Side-chain substitutions in a minibinder against an actinomycete flavin reductase

This site on the flavin reductase from Actinomycetes posed a mixed chemical problem. Several arginines, which favor acidic partners and hydrogen-bond acceptors, lay among small polar residues and a nonpolar patch that offered burial instead. None of the binders was made or tested, and all structures and binding effects were computed.

Target sequence: MTMAELDLRRVYGAYPTGVAAVAGLIGGRPVGLAASSFVPVSLDPPLVSVCMAHTSTTWPLLRDLPHIGISVLGAHQEETGRRLGARGGDRFAGVPWRSTANGCVLIEDAAAWYDCTVEQQFRSGDHDIVVLRVHDLDAAYGTPPLVFHASRFHQLR

Starting binder, 89 residues: LKGPKIIDLDKLAKREEPYYNDRWDLWASYDEEYDDYEVAVNLYNGVKAEDAMKEVREKLKNYELFDIEEEYNFKLEVPMIRIRAKKKQ

Predicted structure:
């Protein structure tokens, strides 16, 4: 890792983000990851995006699923965020989740959720920008969001 | 010179700025509930957690360190150490 790459990570780490779980059902079991790059993109058509590292071992398992669930984690779900962002182990152990008939995996009690399909993927350096079409969504209004900034989980205050 | 010999976590937390070198960086936040600090150490350039911790313990020798866990920073995509730190009396 070069000095310029170290500077990029530090400065990127200063940008505050939400925390999203990106997950689907494979062989009856949940598979997913935490992402800090979730962004709404378009109202018409309804599109959202997330960036996926080319080194991800999880995204290749999800990208060909018919539907993918995205859950915006609430401030009370820091432990879920840690588990879904971890390497190794069972990411879903102790994580309350449900599946939809379409095979989405959604985190229970999240601040918002989306039922999505992959629309497009754009190679962008060492990541793909993944654009997903939204088919259904809802929010638990009044649930404060989980924030990630400066290498820590936060809540809005 | 290489920055401060001893890290003051209160200054880092209040300014929301890291201490860093070419092998690791350190971010801190004050936890009002427990009157201590949550510390995150990101590991770069293949540095081993054990080796980084030797340096971290020296720079944080004014603090009692506990609940030390190796984790992964999902946003920066690097290994990380999470530490709780309380100022020694």
């Amino acid at each position: 890792m070069t000095m310029a790459e170290l500077d990029l990570r530090r400065v990127y780490g200063a940008y505050p983000t939400g925390v999203a779980a990106v997950a689907g059902l494979i062989g009856g079991r949940p598979v997913g990851l935490a992402a800090s790059s979730f962004v709404p993109v378009s109202l018409d058509p309804p599109l959202v995006s997330v960036c996926m590292a080319h080194t991800s071992t999880t995204w290749p398992l999800l990208r060909d699923l018919p539907h993918i669930g995205i859950s915006v984690l609430g401030a009370h779900q820091e432990e879920t965020g840690r588990r879904l962002g971890a390497r190794g182990g069972d990411r879903f152990a102790g994580v309350p989740w449900r599946s939809t008939a379409n095979g989405c995996v959604l985190i229970e009690d999240a601040a918002a959720w989306y039922d999505c399909t992959v629309e497009q993927q754009f190679r962008s350096g060492d990541h793909d920008i993944v654009v997903l079409r939204v088919h259904d969504l809802d929010a638990a209004y009044g649930t404060p969001p989980l924030v990630f900034h400066a290498s820590r989980f936060h809540q809005l205050r | 010179l290489k920055g401060p010999k001893i890290i003051d976590l209160d200054k880092l937390a209040k300014r929301e700025e890291p201490y860093y070198n070419d092998r690791w960086d350190l971010w801190a936040s004050y936890d009002e509930e427990y009157d201590d600090y949550e510390v995150a150490v990101n590991l770069y350039n293949g540095v081993k957690a054990e080796d980084a911790m030797k340096e971290v313990r020296e720079k944080l020798k004014n603090y009692e360190l506990f609940d030390i866990e190796e984790e992964y920073n999902f946003k920066l995509e690097v290994p990380m150490i999470r530490i709780r730190a309380k100022k020694k009396q």

Each step altered the running best, initially the starting design. Substitutions always refer to the binder, and target residues are marked as such.

Step 1. In E38D+E77K+M80F, E38 had formed salt bridges with target R82 and R152, E77 had hydrogen-bonded to target H127, and M80 had grazed target S151. The combination was predicted to destabilize the complex greatly and was dropped. No reliable binding geometry emerged. Shortening one acid and reversing the charge of another may have suited this arginine-rich site poorly.

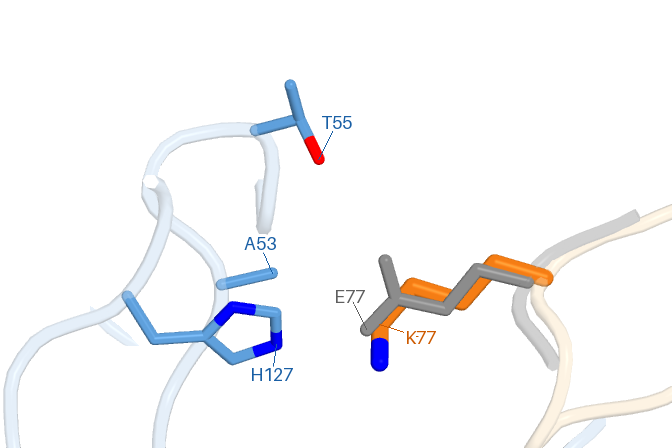
E77K beside target A53, T55 and H127, with the old side chain gray, the new one orange and target residues blue. Here and below, any dashes link polar atoms that lie close in one sampled model; the description keeps to bonds found in a majority of the models.

Step 2. D22S+N42S+F74L replaced D22, which brushed target M3 and L6, N42, which hydrogen-bonded to target S151, and F74, a loop residue nestled among target V19, A34, A35, S36, G85, F148 and F153. By the model, this variant was less likely to bind, and it was discarded. Its placement was uncertain. Leucine may have underfilled the nonpolar pocket, and serine may have fallen short of target S151.

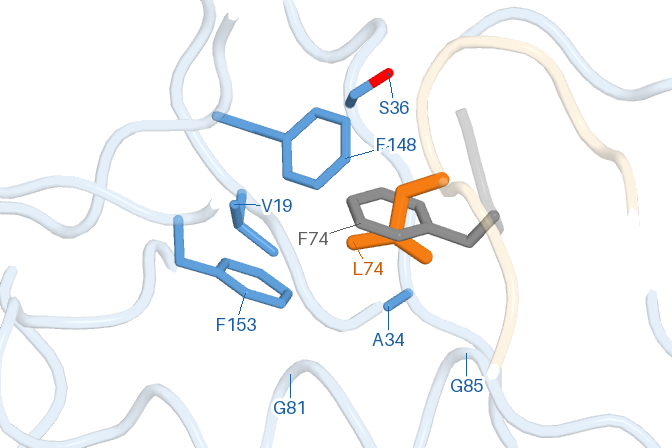
F74L among target V19, A34, S36, G85, F148 and F153.

Step 3. Y44M+K75F+L76N altered three loop residues. Y44 had rested on target M1, L6 and R9, K75 had touched target S36 and F148 and hydrogen-bonded to the target Y15 backbone, and L76 had held target R9 through packing and a backbone hydrogen bond. Predicted destabilization left the running best unchanged. The model could not place the variant dependably, perhaps because the nonpolar cover around target R9 had shrunk.

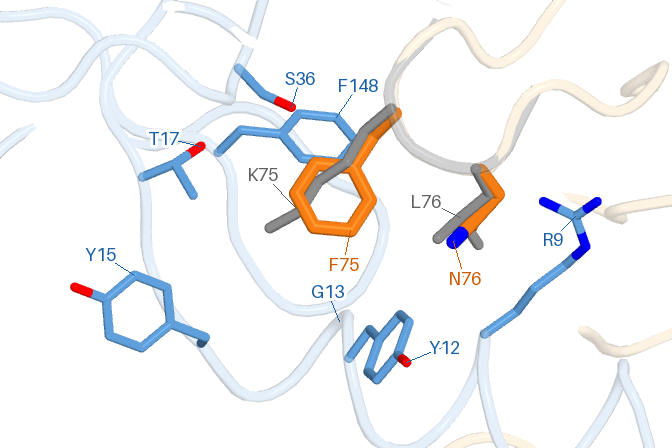
K75F+L76N near target R9, Y12, G13, Y15, S36 and F148.

Step 4. Of the residues replaced in W27Y+A28V+N62D, only W27, on the first strand, had steadily met the target, at A150. The set was predicted to stabilize the complex and became the running best. Y27 reached target A150 and S151, and the binder's W24 gained a backbone hydrogen bond to target R10, although binder A40 left target S151. The smaller ring may have seated the strand better, but V28 and D62 could have contributed without lasting contacts.

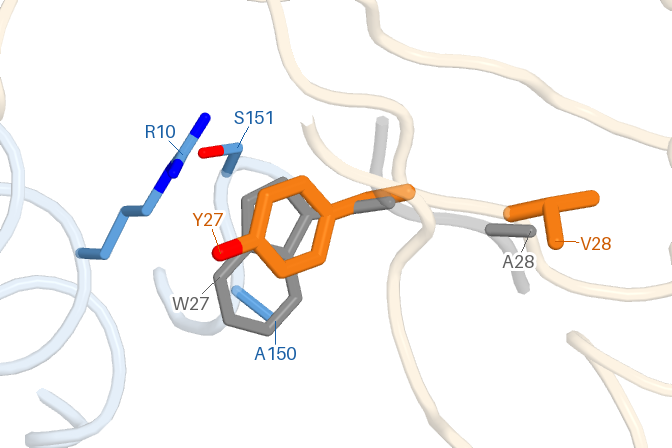
W27Y+A28V with target R10, A150 and S151.

Step 5. Y27W+L76Y restored tryptophan beside target A150 and S151 and replaced the leucine against target R9. The variant was much less likely to bind, by the model, and was set aside. W27 additionally touched target R10, while Y76 added a hydrogen bond to the target R9 backbone and contact with target G13. However, binder W24, E77 and V78 lost their holds on target R10, H127 and R9, respectively, suggesting that the larger rings displaced their neighbors.

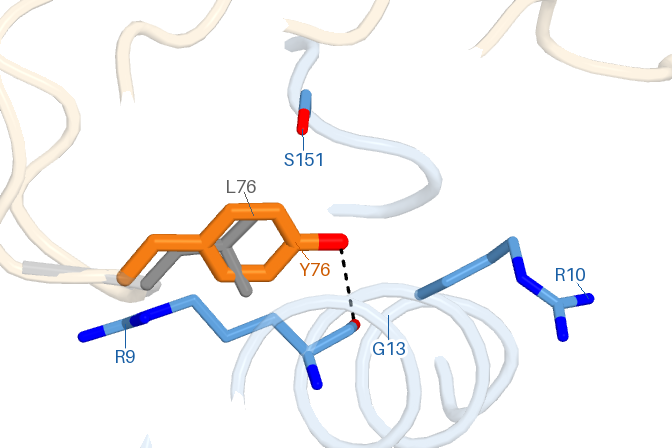
L76Y with target R9, R10, G13 and S151.

Step 6. E38D+F74L+L76M changed the acid paired with target R152, the ring in the nonpolar pocket and the leucine on target R9. The model rated binding less likely, so the step 4 design stayed. D38 and M76 kept those partners, but L74 retained only target A34 and F153. Binder K75 also left target S36, and W24 lost its bond to target R10. Poorer filling of the pocket was the likeliest cause.

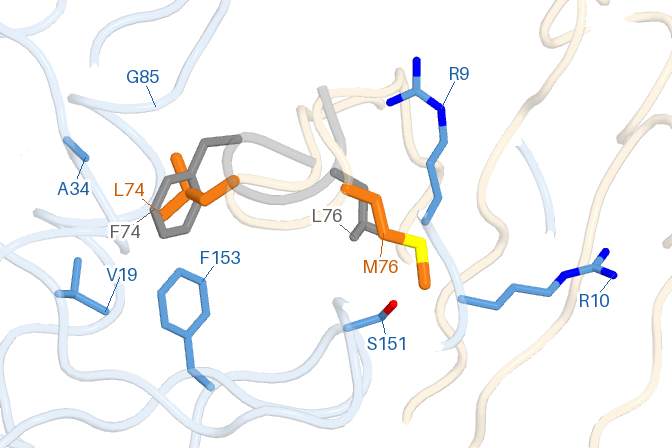
F74L+L76M with target R9, V19, A34, G85 and F153.

Step 7. R15Y+S29G+V47L combined two positions lacking steady target contact with S29, a strand residue that had leaned on target R152 and hydrogen-bonded to it. Together they were predicted to stabilize the complex, and all were carried forward. G29 only skimmed target R152, while binder A40 regained target S151. Removing the side chain may have let the sheet settle closer, though the other substitutions could have mattered too.

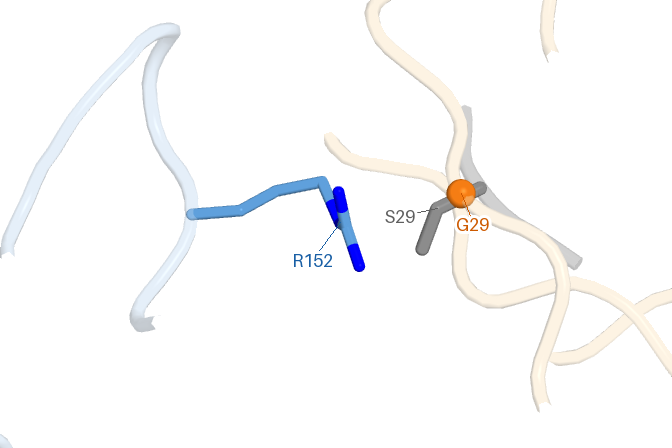
S29G beside target R152.

Step 8. In Y27F+G29L, Y27 had lain against target A150 and S151, and G29 had scarcely met target R152. A large predicted destabilization followed, and neither substitution was kept. F27 preserved the ring's contacts and L29 pressed against target R152, but binder N21 and D25 lost their polar links to target R10, and A40 left target S151. Added bulk at 29, or the missing hydroxyl at 27, may have shifted the sheet.

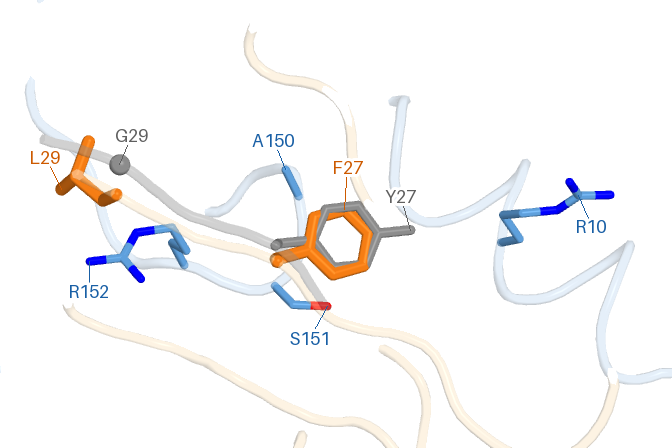
Y27F+G29L with target R10, A150, S151 and R152.

Step 9. N21W+V28H+G29S replaced N21, whose backbone hydrogen-bonded to target R10, and two residues in slight contact with target R152. By the model, binding became far less likely, and the step 7 design stood. S29 lay against target R152 and binder P18 reached target R10, but W21 and H28 made no lasting contact, and A40 again left target S151. Tryptophan may have distorted the loop that held target R10.

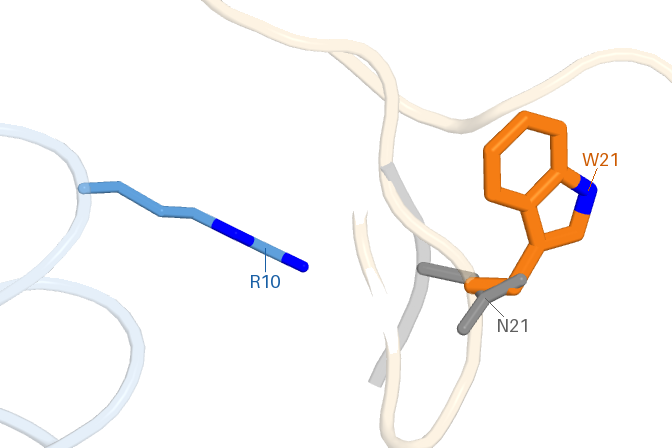
N21W near target R10.

Step 10. K11L+N21D changed a helix residue with no steady target contact and the asparagine bonded through its backbone to target R10. This pair was more likely to bind, by the model, and became the running best. D21 kept the backbone bond, and binder D25 now lay against target R10 as well as salt-bridging it. A more negative binder plausibly suited this arginine, although both substitutions shifted the charge and neither was tried alone.

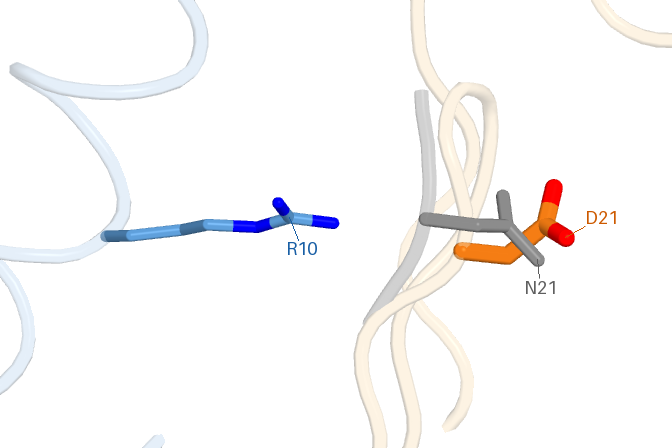
N21D beside target R10.

Step 11. Y20M+A40E+R82K replaced Y20, which rested on target R10, A40, which touched target S151, and the binder's R82, which lay against the like-charged target R82. The trio was predicted to destabilize the complex severely and was rejected. No trustworthy arrangement was found. Methionine lacked a flat face for the arginine, and glutamate may have crowded the space by target S151.

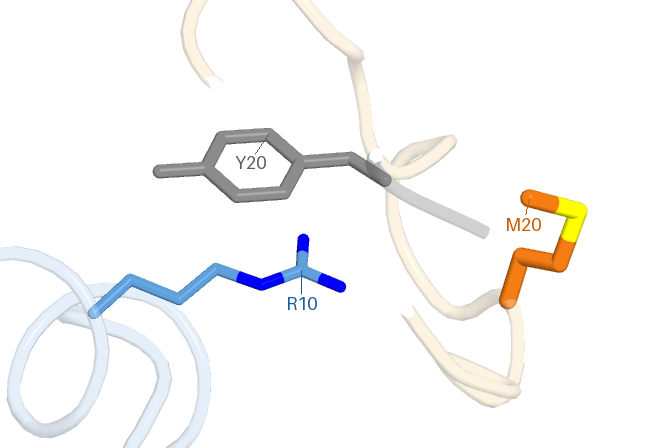
Y20M near target R10, with the variant overlaid on the earlier design's pose.

Step 12. Y27F+A40L+F74Q altered both the residues flanking target S151 and the ring in the pocket by target F148 and F153. Binding was much less likely, by the model, and the running best remained. The variant's position was unresolved. A polar amide would be costly to bury in that pocket, and leucine may have been too large at 40.

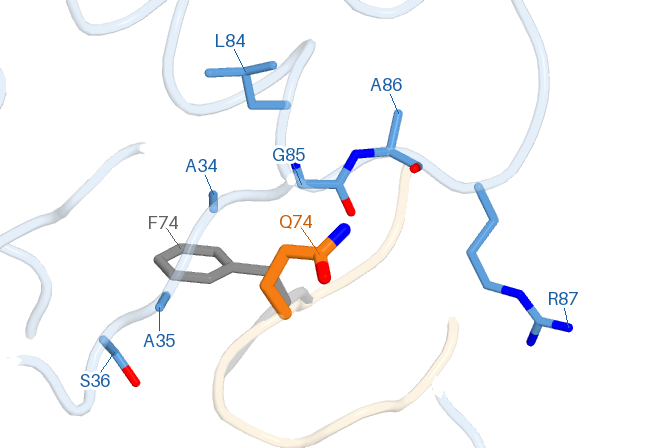
F74Q among target A34, A35, S36, G85 and R87, overlaid on the earlier design's pose.

Step 13. D21Y+D25S+F74I removed both aspartates engaging target R10, along with the pocket phenylalanine. The substitutions were predicted to destabilize the complex and were not retained. Y21 and S25 had no steady partners, and I74 reached only target V19, S36 and F148. Binder E71 gained packing with target R82, but W24 and K75 lost hydrogen bonds to target R10 and Y15, respectively. Both the arginine and the pocket appeared less well engaged.

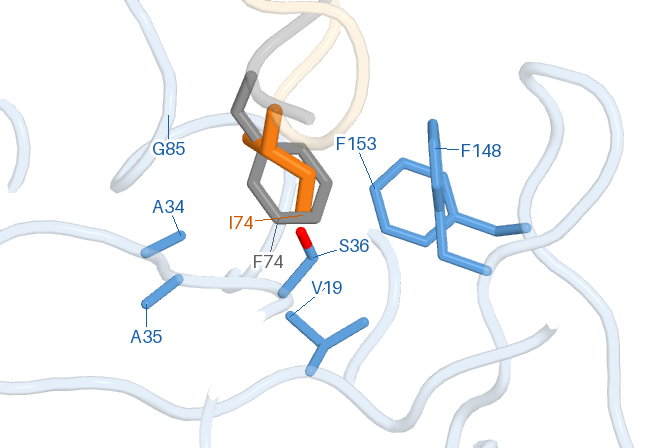
F74I among target V19, A34, A35, S36, G85, F148 and F153.

Step 14. F74A+L76F exchanged the ring in the nonpolar pocket and the leucine against target R9. The model judged this variant far less likely to bind, and it was dropped. It could not be docked with certainty. Alanine would have left the pocket largely empty, and a ring two positions along apparently did not compensate.

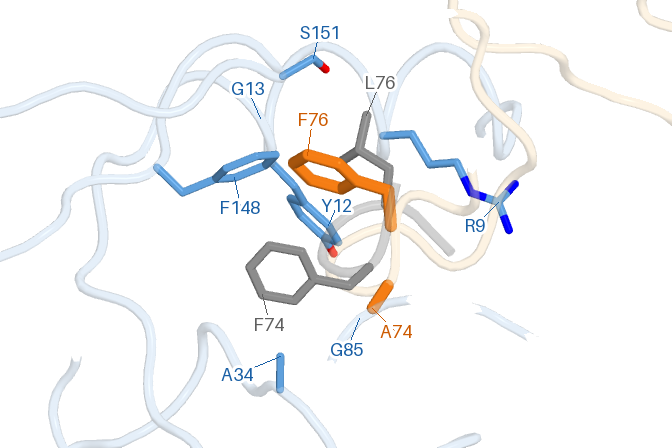
F74A+L76F near target R9, G13, A34, G85 and F148, overlaid on the earlier design's pose.

Step 15. In Y20H+A40Y+L76P, the original residues had met target R10, S151 and R9, respectively. Strong destabilization was predicted, and the running best was unchanged. The binding geometry was again undetermined. Tyrosine may not have fitted at 40, and proline, which restricts the backbone and lacks an amide hydrogen, could have disrupted the loop at target R9.

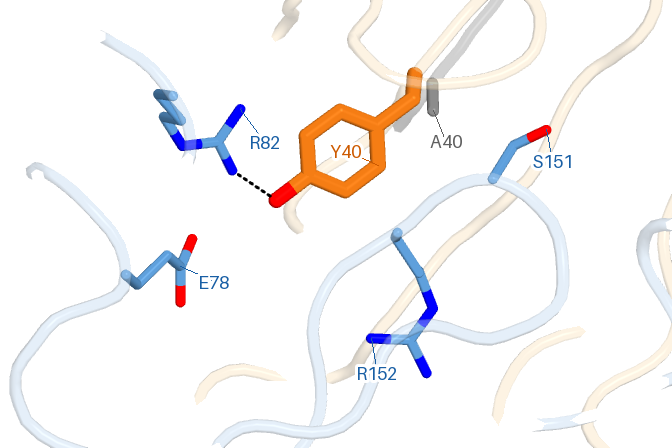
A40Y near target E78, R82, S151 and R152.

The best design overall came from step 10 and carried K11L+R15Y+N21D+W27Y+A28V+S29G+V47L+N62D. By the model, it was far more likely to bind than the start, and its interface was predicted with confidence.

Final binder: LKGPKIIDLDLLAKYEEPYYDDRWDLYVGYDEEYDDYEVAVNLYNGLKAEDAMKEVREKLKDYELFDIEEEYNFKLEVPMIRIRAKKKQ

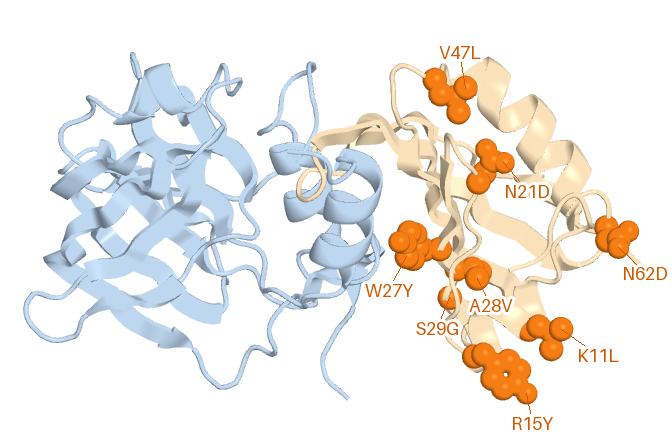
The final complex, with the target pale blue, the binder pale orange and side chains differing from the start as orange spheres.

Because substitutions came in groups, preferences at single positions remained inferences. The predictions favored phenylalanine at binder position 74, filling the pocket lined by target V19, A34, F148 and F153, with L76, V78 and Y44 covering target R9. Target R10 was best served by the ring of Y20, the acids D21 and D25, and the backbone of W24. Near target A150, S151 and R152, the favored binder had tyrosine at 27, glycine at 29, alanine at 40 and hydrogen-bonding asparagines at 42 and 73. Binder glutamates 38 and 71 paired with target arginines, and E77 bonded to target H127. The predictions argued against smaller or polar residues at 74, added bulk at 29 or 40, rings at 21 or 76, and removing acids that faced the arginines.